# Antibody Fv substitutions against histidine-rich glycoprotein

The target is the cystatin domain of human histidine-rich glycoprotein.

Target sequence: VSPTDCSAVEPEAEKALDLINKRRRDGYLFQLLRIADAHLDRVENTTVYYLVLDVQESDCSVLSRKYWNDCEPPDSRRPSEIVIGQCKVIATRHSHESQDLRVIDFNCTTSSVSSALA

Starting Fv, numbered sequentially along each chain: VH: QVQLQESGPGLVKPSQTLSLTCSFSGFSVSDSKFLLGWIRQPSGKGLEWLAHINDKDKKRYNPSLKSRLTISKDTSKNQVSLKITSVTAADTAVYFCAHLSKVVYSLDYWGQGTLVTVSS VL: DIQMTQSTSSLSASVGDRVTITCRASQSIGKVLNWYQQKPGKAVKLLIYYASYLQSGVPSRFSGSGSGTDYTLTISSLQQEDFATYFCQQALYRATTFGQGTKLEIK

Folding the sequences together gives this model.
Amino acid sequence: VSPTDCSAVEPEAEKALDLINKRRRDGYLFQLLRIADAHLDRVENTTVYYLVLDVQESDCSVLSRKYWNDCEPPDSRRPSEIVIGQCKVIATRHSHESQDLRVIDFNCTTSSVSSALA
Amino acid sequence: QVQLQESGPGLVKPSQTLSLTCSFSGFSVSDSKFLLGWIRQPSGKGLEWLAHINDKDKKRYNPSLKSRLTISKDTSKNQVSLKITSVTAADTAVYFCAHLSKVVYSLDYWGQGTLVTVSS
Amino acid sequence: DIQMTQSTSSLSASVGDRVTITCRASQSIGKVLNWYQQKPGKAVKLLIYYASYLQSGVPSRFSGSGSGTDYTLTISSLQQEDFATYFCQQALYRATTFGQGTKLEIK
Repeated sequence: VSPTDCSAVEPEAEKALDLINKRRRDGYLFQLLRIADAHLDRVENTTVYYLVLDVQESDCSVLSRKYWNDCEPPDSRRPSEIVIGQCKVIATRHSHESQDLRVIDFNCTTSSVSSALA
Repeated sequence: QVQLQESGPGLVKPSQTLSLTCSFSGFSVSDSKFLLGWIRQPSGKGLEWLAHINDKDKKRYNPSLKSRLTISKDTSKNQVSLKITSVTAADTAVYFCAHLSKVVYSLDYWGQGTLVTVSS
Repeated sequence: DIQMTQSTSSLSASVGDRVTITCRASQSIGKVLNWYQQKPGKAVKLLIYYASYLQSGVPSRFSGSGSGTDYTLTISSLQQEDFATYFCQQALYRATTFGQGTKLEIK
């Protein structure tokens, strides 16, 4: 597993976040604040991405079925109502004809902006 | 490389409509990551966000100015425009267009700005 | 509206000095704060995003820190080209707002 430049994996991070959002069932779609960490590993014809994504809930409900890149930060409101978090993601891309990214596993932890650690 | 250039009238009389145009390259108004905004800076003062528009024509305005602002884009010319109606001396400022990164919503590319003076 | 306050409007320093510029938000903004450099006659430049991360091409003498309501921009060894006005911006909310600016003057 090798560290990689976070800017080099921006498309994969954006797609991974889209896939994570599609598996969520409540709240608001996450939008990407930054790529906190990125490592990749090459196993035969497969690239494995280990990503850590800093995220914020957007103004789009999960039920909207929108692509998060079409969403925006929320209107001003209390910090206790604004959710930020971090998602750790494992995703794969095969080098064969398919270039589809697949999310193998993810875990997101969230808190309100009013947290001392925010 | 993203490049932005503002164009404006220089001088506008009170009560008239101020029109601004931003021409850009390195991005298309149809690009899925397109998000372009207008910011102004009165002389010796801070920056104020005015409006932004995305590739799908979604528009947002500063609530304090919303009734006076109109943002639009022209796909054929790769341009974004802003109109401000009923101007007063308080609208005298340098006007910037800038690209908003959809990650963090930072203003990662700016034009050099164009001065607009509202005076009789 | 979230108000961003830069309590120092002007700061004088010499080449080689360590300079710290502060920014305070009227409520917690979760580190969703950016720093910009403005020089006369030039386009505004993004320096720091998400409180502490350098934009590509920005010298490593620039750094950012902070959380909650209190944020700082630090220049570890001031250079002559660092004469500029510096602004913070909260981008946690759609209606983004900026500090009033701190003008850094080099003696």

All structures and outcomes here are computed, and none has been confirmed by experiment.

## Heavy-chain L100R/V103I

Given L100R/V103I in CDR-H3, the Fv will likely bind the target better. Heavy-chain Val103 rests against target Leu32, while the larger isoleucine also reaches Leu33. Neither leucine nor arginine at position 100 makes a steady contact here. Fuller coverage of the hydrophobic strand is a plausible reason, although the substitutions are not tested separately. This variant becomes the parent.

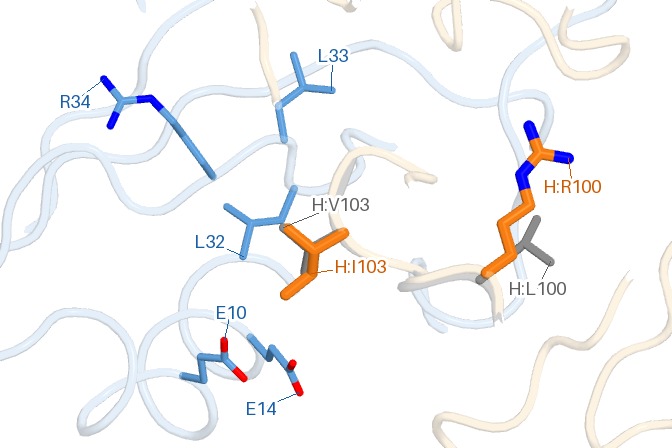
Heavy-chain L100R/V103I near target Glu10, Glu14, Leu32, Leu33 and Arg34, with old side chains gray, new ones orange and target residues blue. Here and below, any dashes link polar atoms that lie close in one sampled model; a bond that most other predictions lack is treated as absent in the text.

## Heavy-chain Y105R

With Y105R in CDR-H3, predicted binding rises. The tyrosine hydrogen-bonds to the backbone of target Cys71. Arginine instead bonds to target Gln31 and Gln56, whose amides suit its several donor groups, and still lies against Pro73. Salt bridges also appear from heavy-chain Arg100 to target Glu72 and from heavy-chain Lys102 to target Glu14, so the whole loop may sit better. Y105R is carried forward.

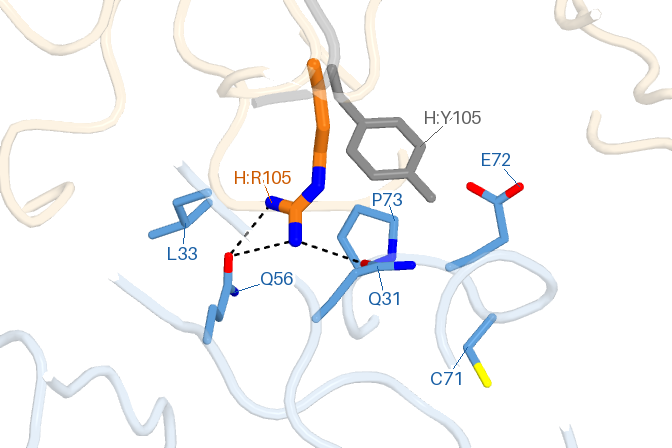
Heavy-chain Y105R with target Gln31, Gln56, Cys71 and Pro73.

## Light-chain Y53T

With Y53T in CDR-L2, the modelled hold on the target loosens. Tyrosine lies against target Arg34 and hydrogen-bonds to it, whereas the shorter threonine only grazes it here. Losing that contact probably matters in this parent, which stays unchanged.

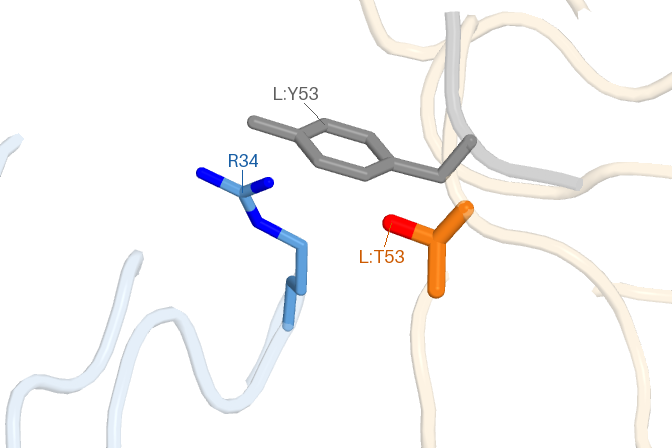
Light-chain Y53T beside target Arg34.

## Heavy-chain R100K/K102N

Taken as a pair, R100K/K102N appears to slightly disfavor predicted binding. Heavy-chain Lys100 misses the salt bridge arginine makes with target Glu72, and heavy-chain Asn102 offers target Glu14 a neutral hydrogen bond in place of a salt bridge. Poorer charge pairing may explain the small cost. The parent stays.

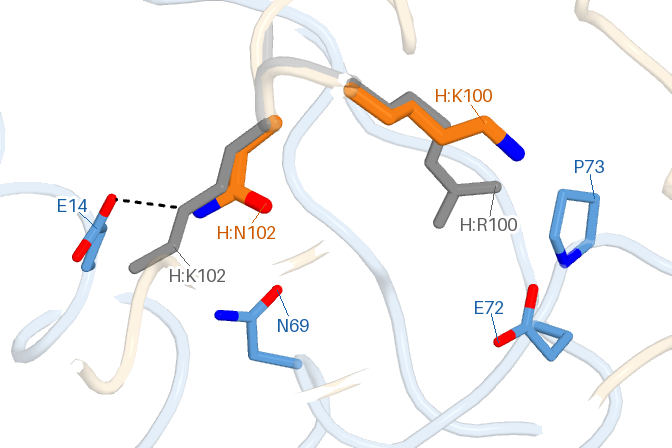
Heavy-chain R100K/K102N with target Glu14, Asn69, Glu72 and Pro73.

## Heavy-chain V104G, light-chain G30A

V104G/G30A is predicted to be indistinguishable from the parent. In CDR-H3, Gly104 keeps valine's backbone hydrogen bond with target Leu33 and adds one with Leu32. In CDR-L1, Ala30 settles against target Val113, but light-chain Ser28 and Leu92 lose their contacts with that residue. Gains and losses may cancel, and the pair is not kept.

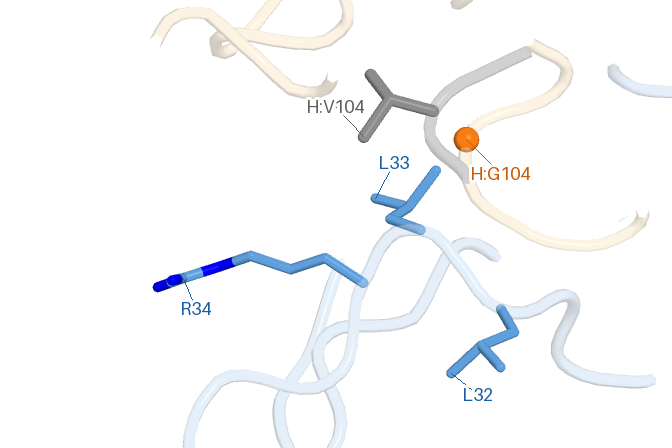
Heavy-chain V104G along target Leu32, Leu33 and Arg34.

## Light-chain R94V

For R94V in CDR-L3, predicted affinity is diminished versus the parent. Arginine forms salt bridges with target Asp59 and Asp75 and bonds to the Pro73 backbone. Valine keeps the main-chain bond to target Pro74 but loses those interactions, which suggests that this acidic patch needs a positive partner. Arginine stays.

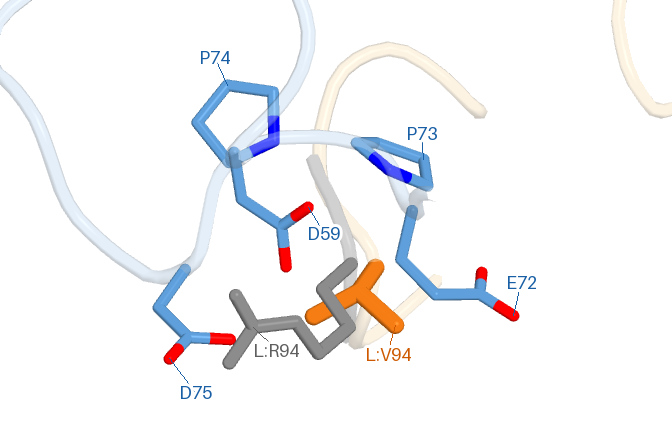
Light-chain R94V with target Asp59 and Glu72 through Asp75.

## Heavy-chain K102Y, light-chain R94K

Given K102Y/R94K, the Fv is expected to bind no differently. Light-chain Lys94 preserves the salt bridges to target Asp59 and Asp75, consistent with charge mattering there. Heavy-chain Tyr102 gives up the bridge to target Glu14 but hydrogen-bonds to Glu10 and touches Leu32, perhaps an even trade. The parent is retained.

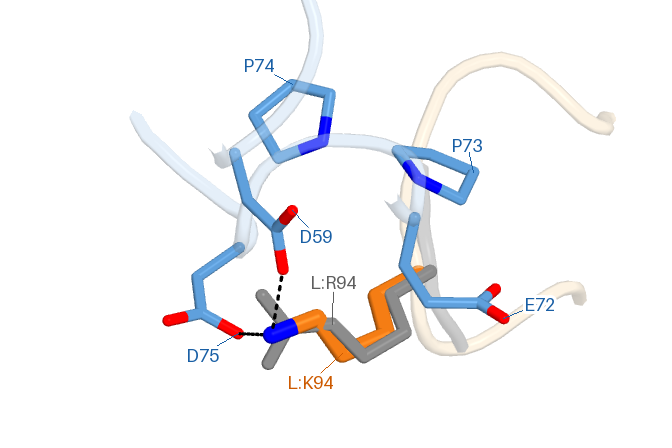
Light-chain R94K with target Asp59, Glu72, Pro74 and Asp75.

## Light-chain I29V/Y53T

Computed binding drops with I29V/Y53T. Position 29 in CDR-L1 only brushes target Val113 with either side chain. This time light-chain Thr53 keeps both the hydrogen bond and the close contact with target Arg34, so the local contacts do not explain the drop. The variant is set aside.

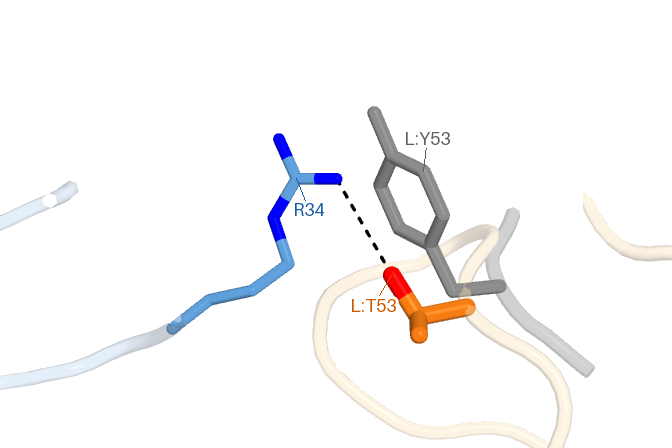
Light-chain Y53T next to target Arg34.

## Heavy-chain V104D, light-chain S28Y

With V104D/S28Y, the predicted hold loosens. Heavy-chain Asp104 touches target Arg34 but loses the backbone bond to Leu33. Light-chain Tyr28 leaves target Pro79 and engages Ile82, Val113 and Leu117. The pose shifts, and heavy-chain His52 and Lys56 let go of target Glu72 and Asp70. Either a charge beside the hydrophobic strand or added bulk in CDR-L1 could be responsible, and neither is kept.

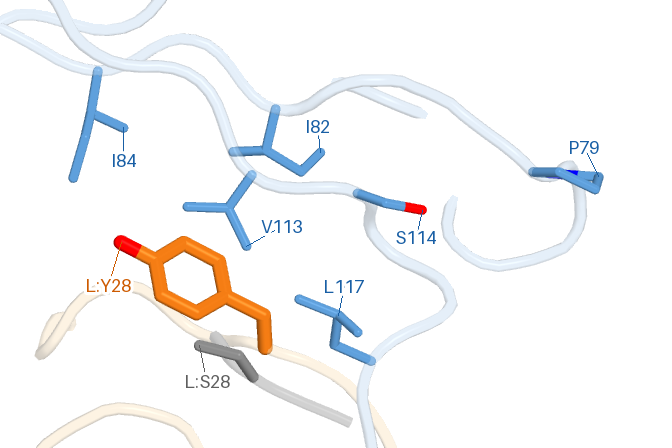
Light-chain S28Y with target Pro79, Ile82, Val113 and Leu117.

## Heavy-chain L35I

Taken on its own, L35I appears binding-neutral in the prediction. Neither side chain at this CDR-H1 position makes a lasting target contact, so an exchange of isomers has little to act on. Leucine stays.

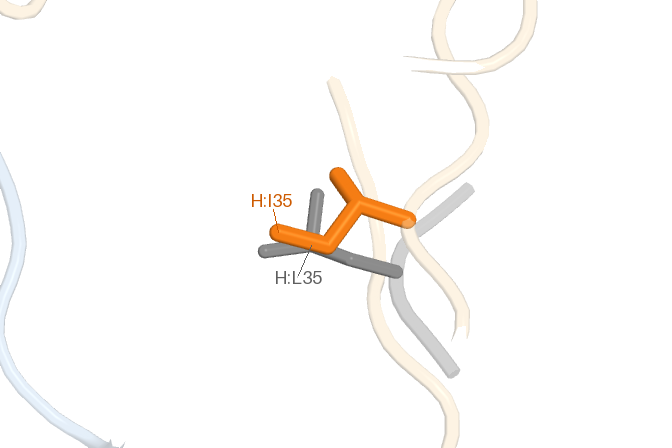
Heavy-chain L35I, with no target residue close enough to draw.

## Heavy-chain K102R, light-chain K31L

K102R/K31L is modelled as probably looser than the parent. Heavy-chain Arg102 keeps the salt bridge to target Glu14 but no longer touches Asn69. Light-chain Leu31 gains a contact with target Ala118 that lysine lacks. The cost may lie in CDR-H2, where His52 and Lys56 lose their bonds to target Glu72 and Asp70. The parent stands.

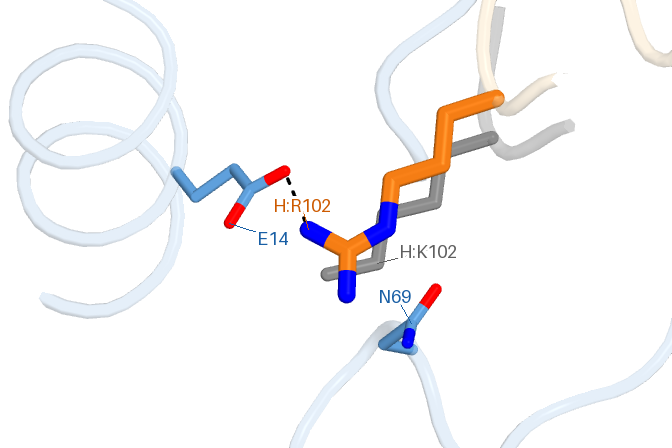
Heavy-chain K102R with target Glu14 and Asn69.

## Light-chain Y53G/L92N

For Y53G/L92N, predicted affinity is greatly diminished. Light-chain Gly53 has no side chain to offer target Arg34. In CDR-L3, Asn92 hydrogen-bonds to target Gln56 but gives up leucine's hydrophobic contacts with Ile82 and Val113. Stripping two separate patches at once may explain the size of the loss. Both are discarded.

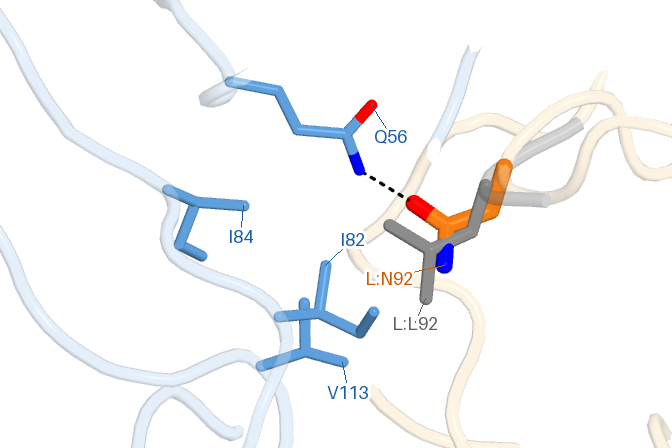
Light-chain L92N with target Gln56, Ile82, Ile84 and Val113.

## Light-chain G30L/R94K

Given G30L/R94K, the Fv is predicted to bind far worse. Light-chain Leu30 reaches target Ile84, but light-chain Gln27 loses target Pro79, and light-chain Ser28 and Leu92 lose target Val113. Lysine at 94 bridges to target Asp59 but not Asp75. Since R94K is tolerated alongside heavy-chain K102Y, crowding by leucine is a reasonable suspect, though it is not isolated. The parent stays.

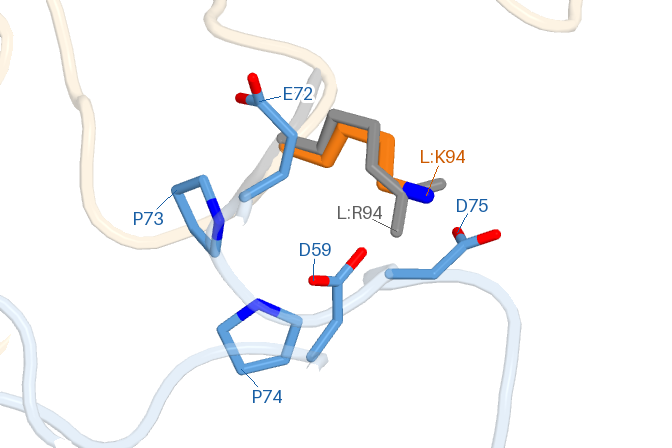
Light-chain R94K near target Asp59 and Glu72 through Asp75.

## Heavy-chain K56N, light-chain S28I

Predicted binding stays level with K56N/S28I. In CDR-H2, Asn56 replaces the salt bridge to target Asp70 with a hydrogen bond. Light-chain Ile28 trades serine's bond to the target Val113 backbone for close contact with Val113 and Ser114. Both sites remain engaged, which may be enough. Neither is carried forward.

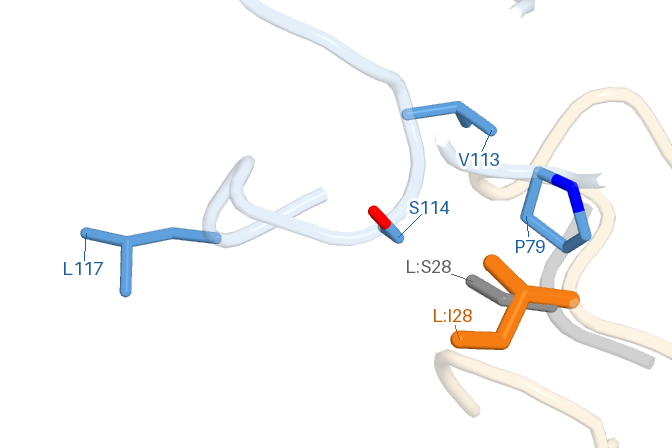
Light-chain S28I with target Pro79, Val113, Ser114 and Leu117.

## Heavy-chain V104G, light-chain Y53T

With V104G/Y53T, the modelled hold tightens slightly. Heavy-chain Gly104 again pairs with the backbones of target Leu32 and Leu33, and light-chain Thr53 maintains tyrosine's contacts with target Arg34. Heavy-chain Lys102 also gains target Tyr67 and Trp68.

Glycine may let CDR-H3 fit the strand more closely. Still, Y53T alone is unfavorable and V104G is neutral beside G30A, so the gain seems to depend on the combination, in a way the contacts do not fully explain. This variant becomes the parent.

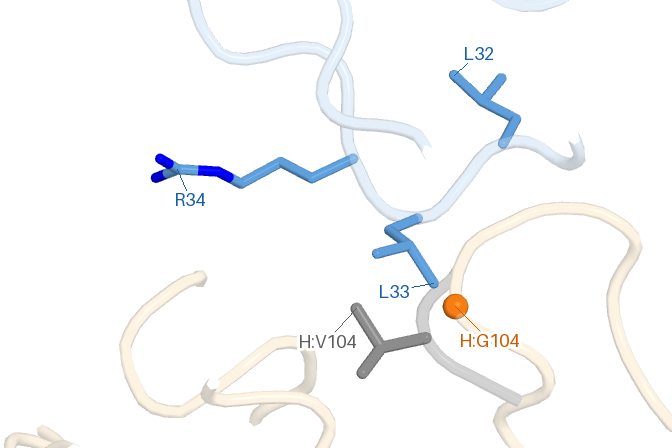
Heavy-chain V104G beside target Leu32, Leu33 and Arg34.

## Heavy-chain G104M, light-chain R94K

Taken together, G104M/R94K appears to disfavor computed binding. Heavy-chain Met104 touches target Leu33 but loses the backbone bond to it. Light-chain Lys94 bridges to target Asp59 and Asp75, yet drops arginine's bonds to the Pro73 and Pro74 backbones. Lost hydrogen bonding at either site could account for the result. The parent stays.

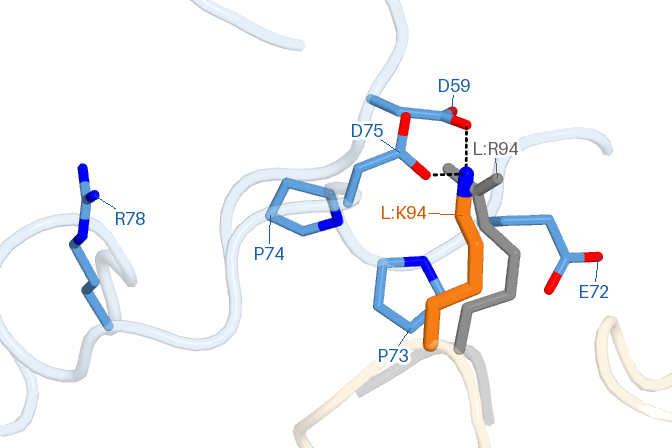
Light-chain R94K with target Asp59, Pro73, Pro74, Asp75 and Arg78.

## Heavy-chain R100Y/I103L

R100Y/I103L is probably indistinguishable from the parent in predicted binding. Heavy-chain Tyr100 loses the salt bridge to target Glu72, and heavy-chain Leu103 keeps target Leu32 but not Glu10. New bridges from heavy-chain Lys33 and Lys58 to target Asp70 and Asp59 may compensate. The pair is not adopted.

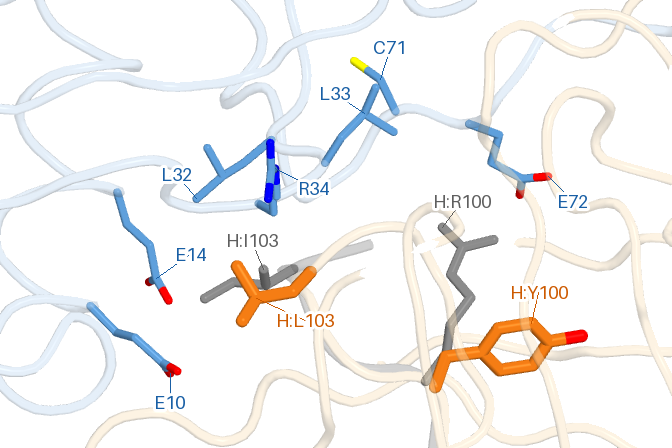
Heavy-chain R100Y/I103L with target Glu10, Leu32, Leu33 and Glu72.

## Heavy-chain R100M

For R100M, predicted affinity is retained. Methionine makes no steady target contact, so arginine's salt bridge to target Glu72 looks dispensable, perhaps because heavy-chain His52 and others also engage that glutamate. The parent is unchanged.

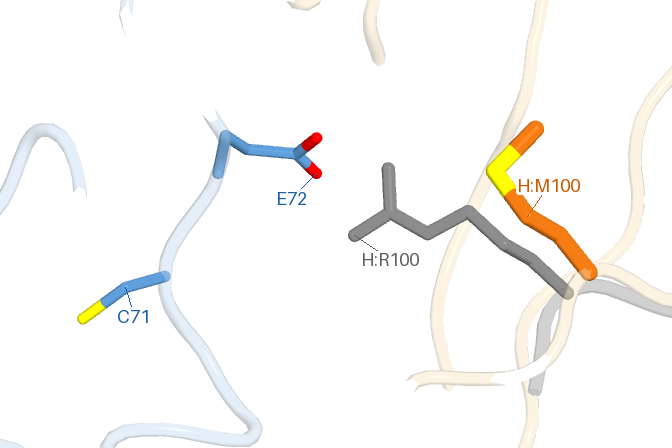
Heavy-chain R100M with target Cys71 and Glu72.

## The resulting design and the target's preferences

The best design carries heavy-chain L100R/V103I/V104G/Y105R and light-chain Y53T. It is predicted to bind far better than the start, with a confidently modelled interface.

Final sequence: VH: QVQLQESGPGLVKPSQTLSLTCSFSGFSVSDSKFLLGWIRQPSGKGLEWLAHINDKDKKRYNPSLKSRLTISKDTSKNQVSLKITSVTAADTAVYFCAHRSKIGRSLDYWGQGTLVTVSS VL: DIQMTQSTSSLSASVGDRVTITCRASQSIGKVLNWYQQKPGKAVKLLIYYASTLQSGVPSRFSGSGSGTDYTLTISSLQQEDFATYFCQQALYRATTFGQGTKLEIK

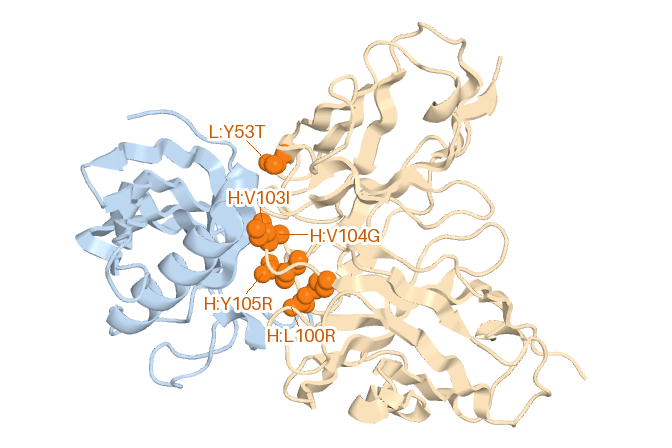
The whole final complex, with the target pale blue, the binder pale orange and side chains that differ from the start as orange spheres.

Along the target strand from Gln31 to Arg34, the predictions favor an aliphatic residue at heavy-chain 103, backbone pairing at 104 (glycine in the best design) and arginine at 105, the only gain traced to a single substitution. Target Arg34 calls for a hydrogen-bonding side chain at light-chain 53: tyrosine, or threonine when paired with heavy-chain Gly104.

Around target Asp59, Asp70, Glu72 and Asp75, they favor a positive residue at light-chain 94, most reliably arginine, and intact polar contacts from CDR-H2. Target Ile82 and Val113 appear to suit a hydrophobic residue such as light-chain Leu92. Heavy-chain 100 is permissive, and no variant that replaces heavy-chain Lys102 improves on its parent.

The predictions argue against removing the charge at light-chain 94. On the less certain evidence of paired substitutions, they also disfavor aspartate or methionine at heavy-chain 104, tyrosine at light-chain 28, leucine at light-chain 30, and stripping the side-chain contacts of light-chain 53 and 92.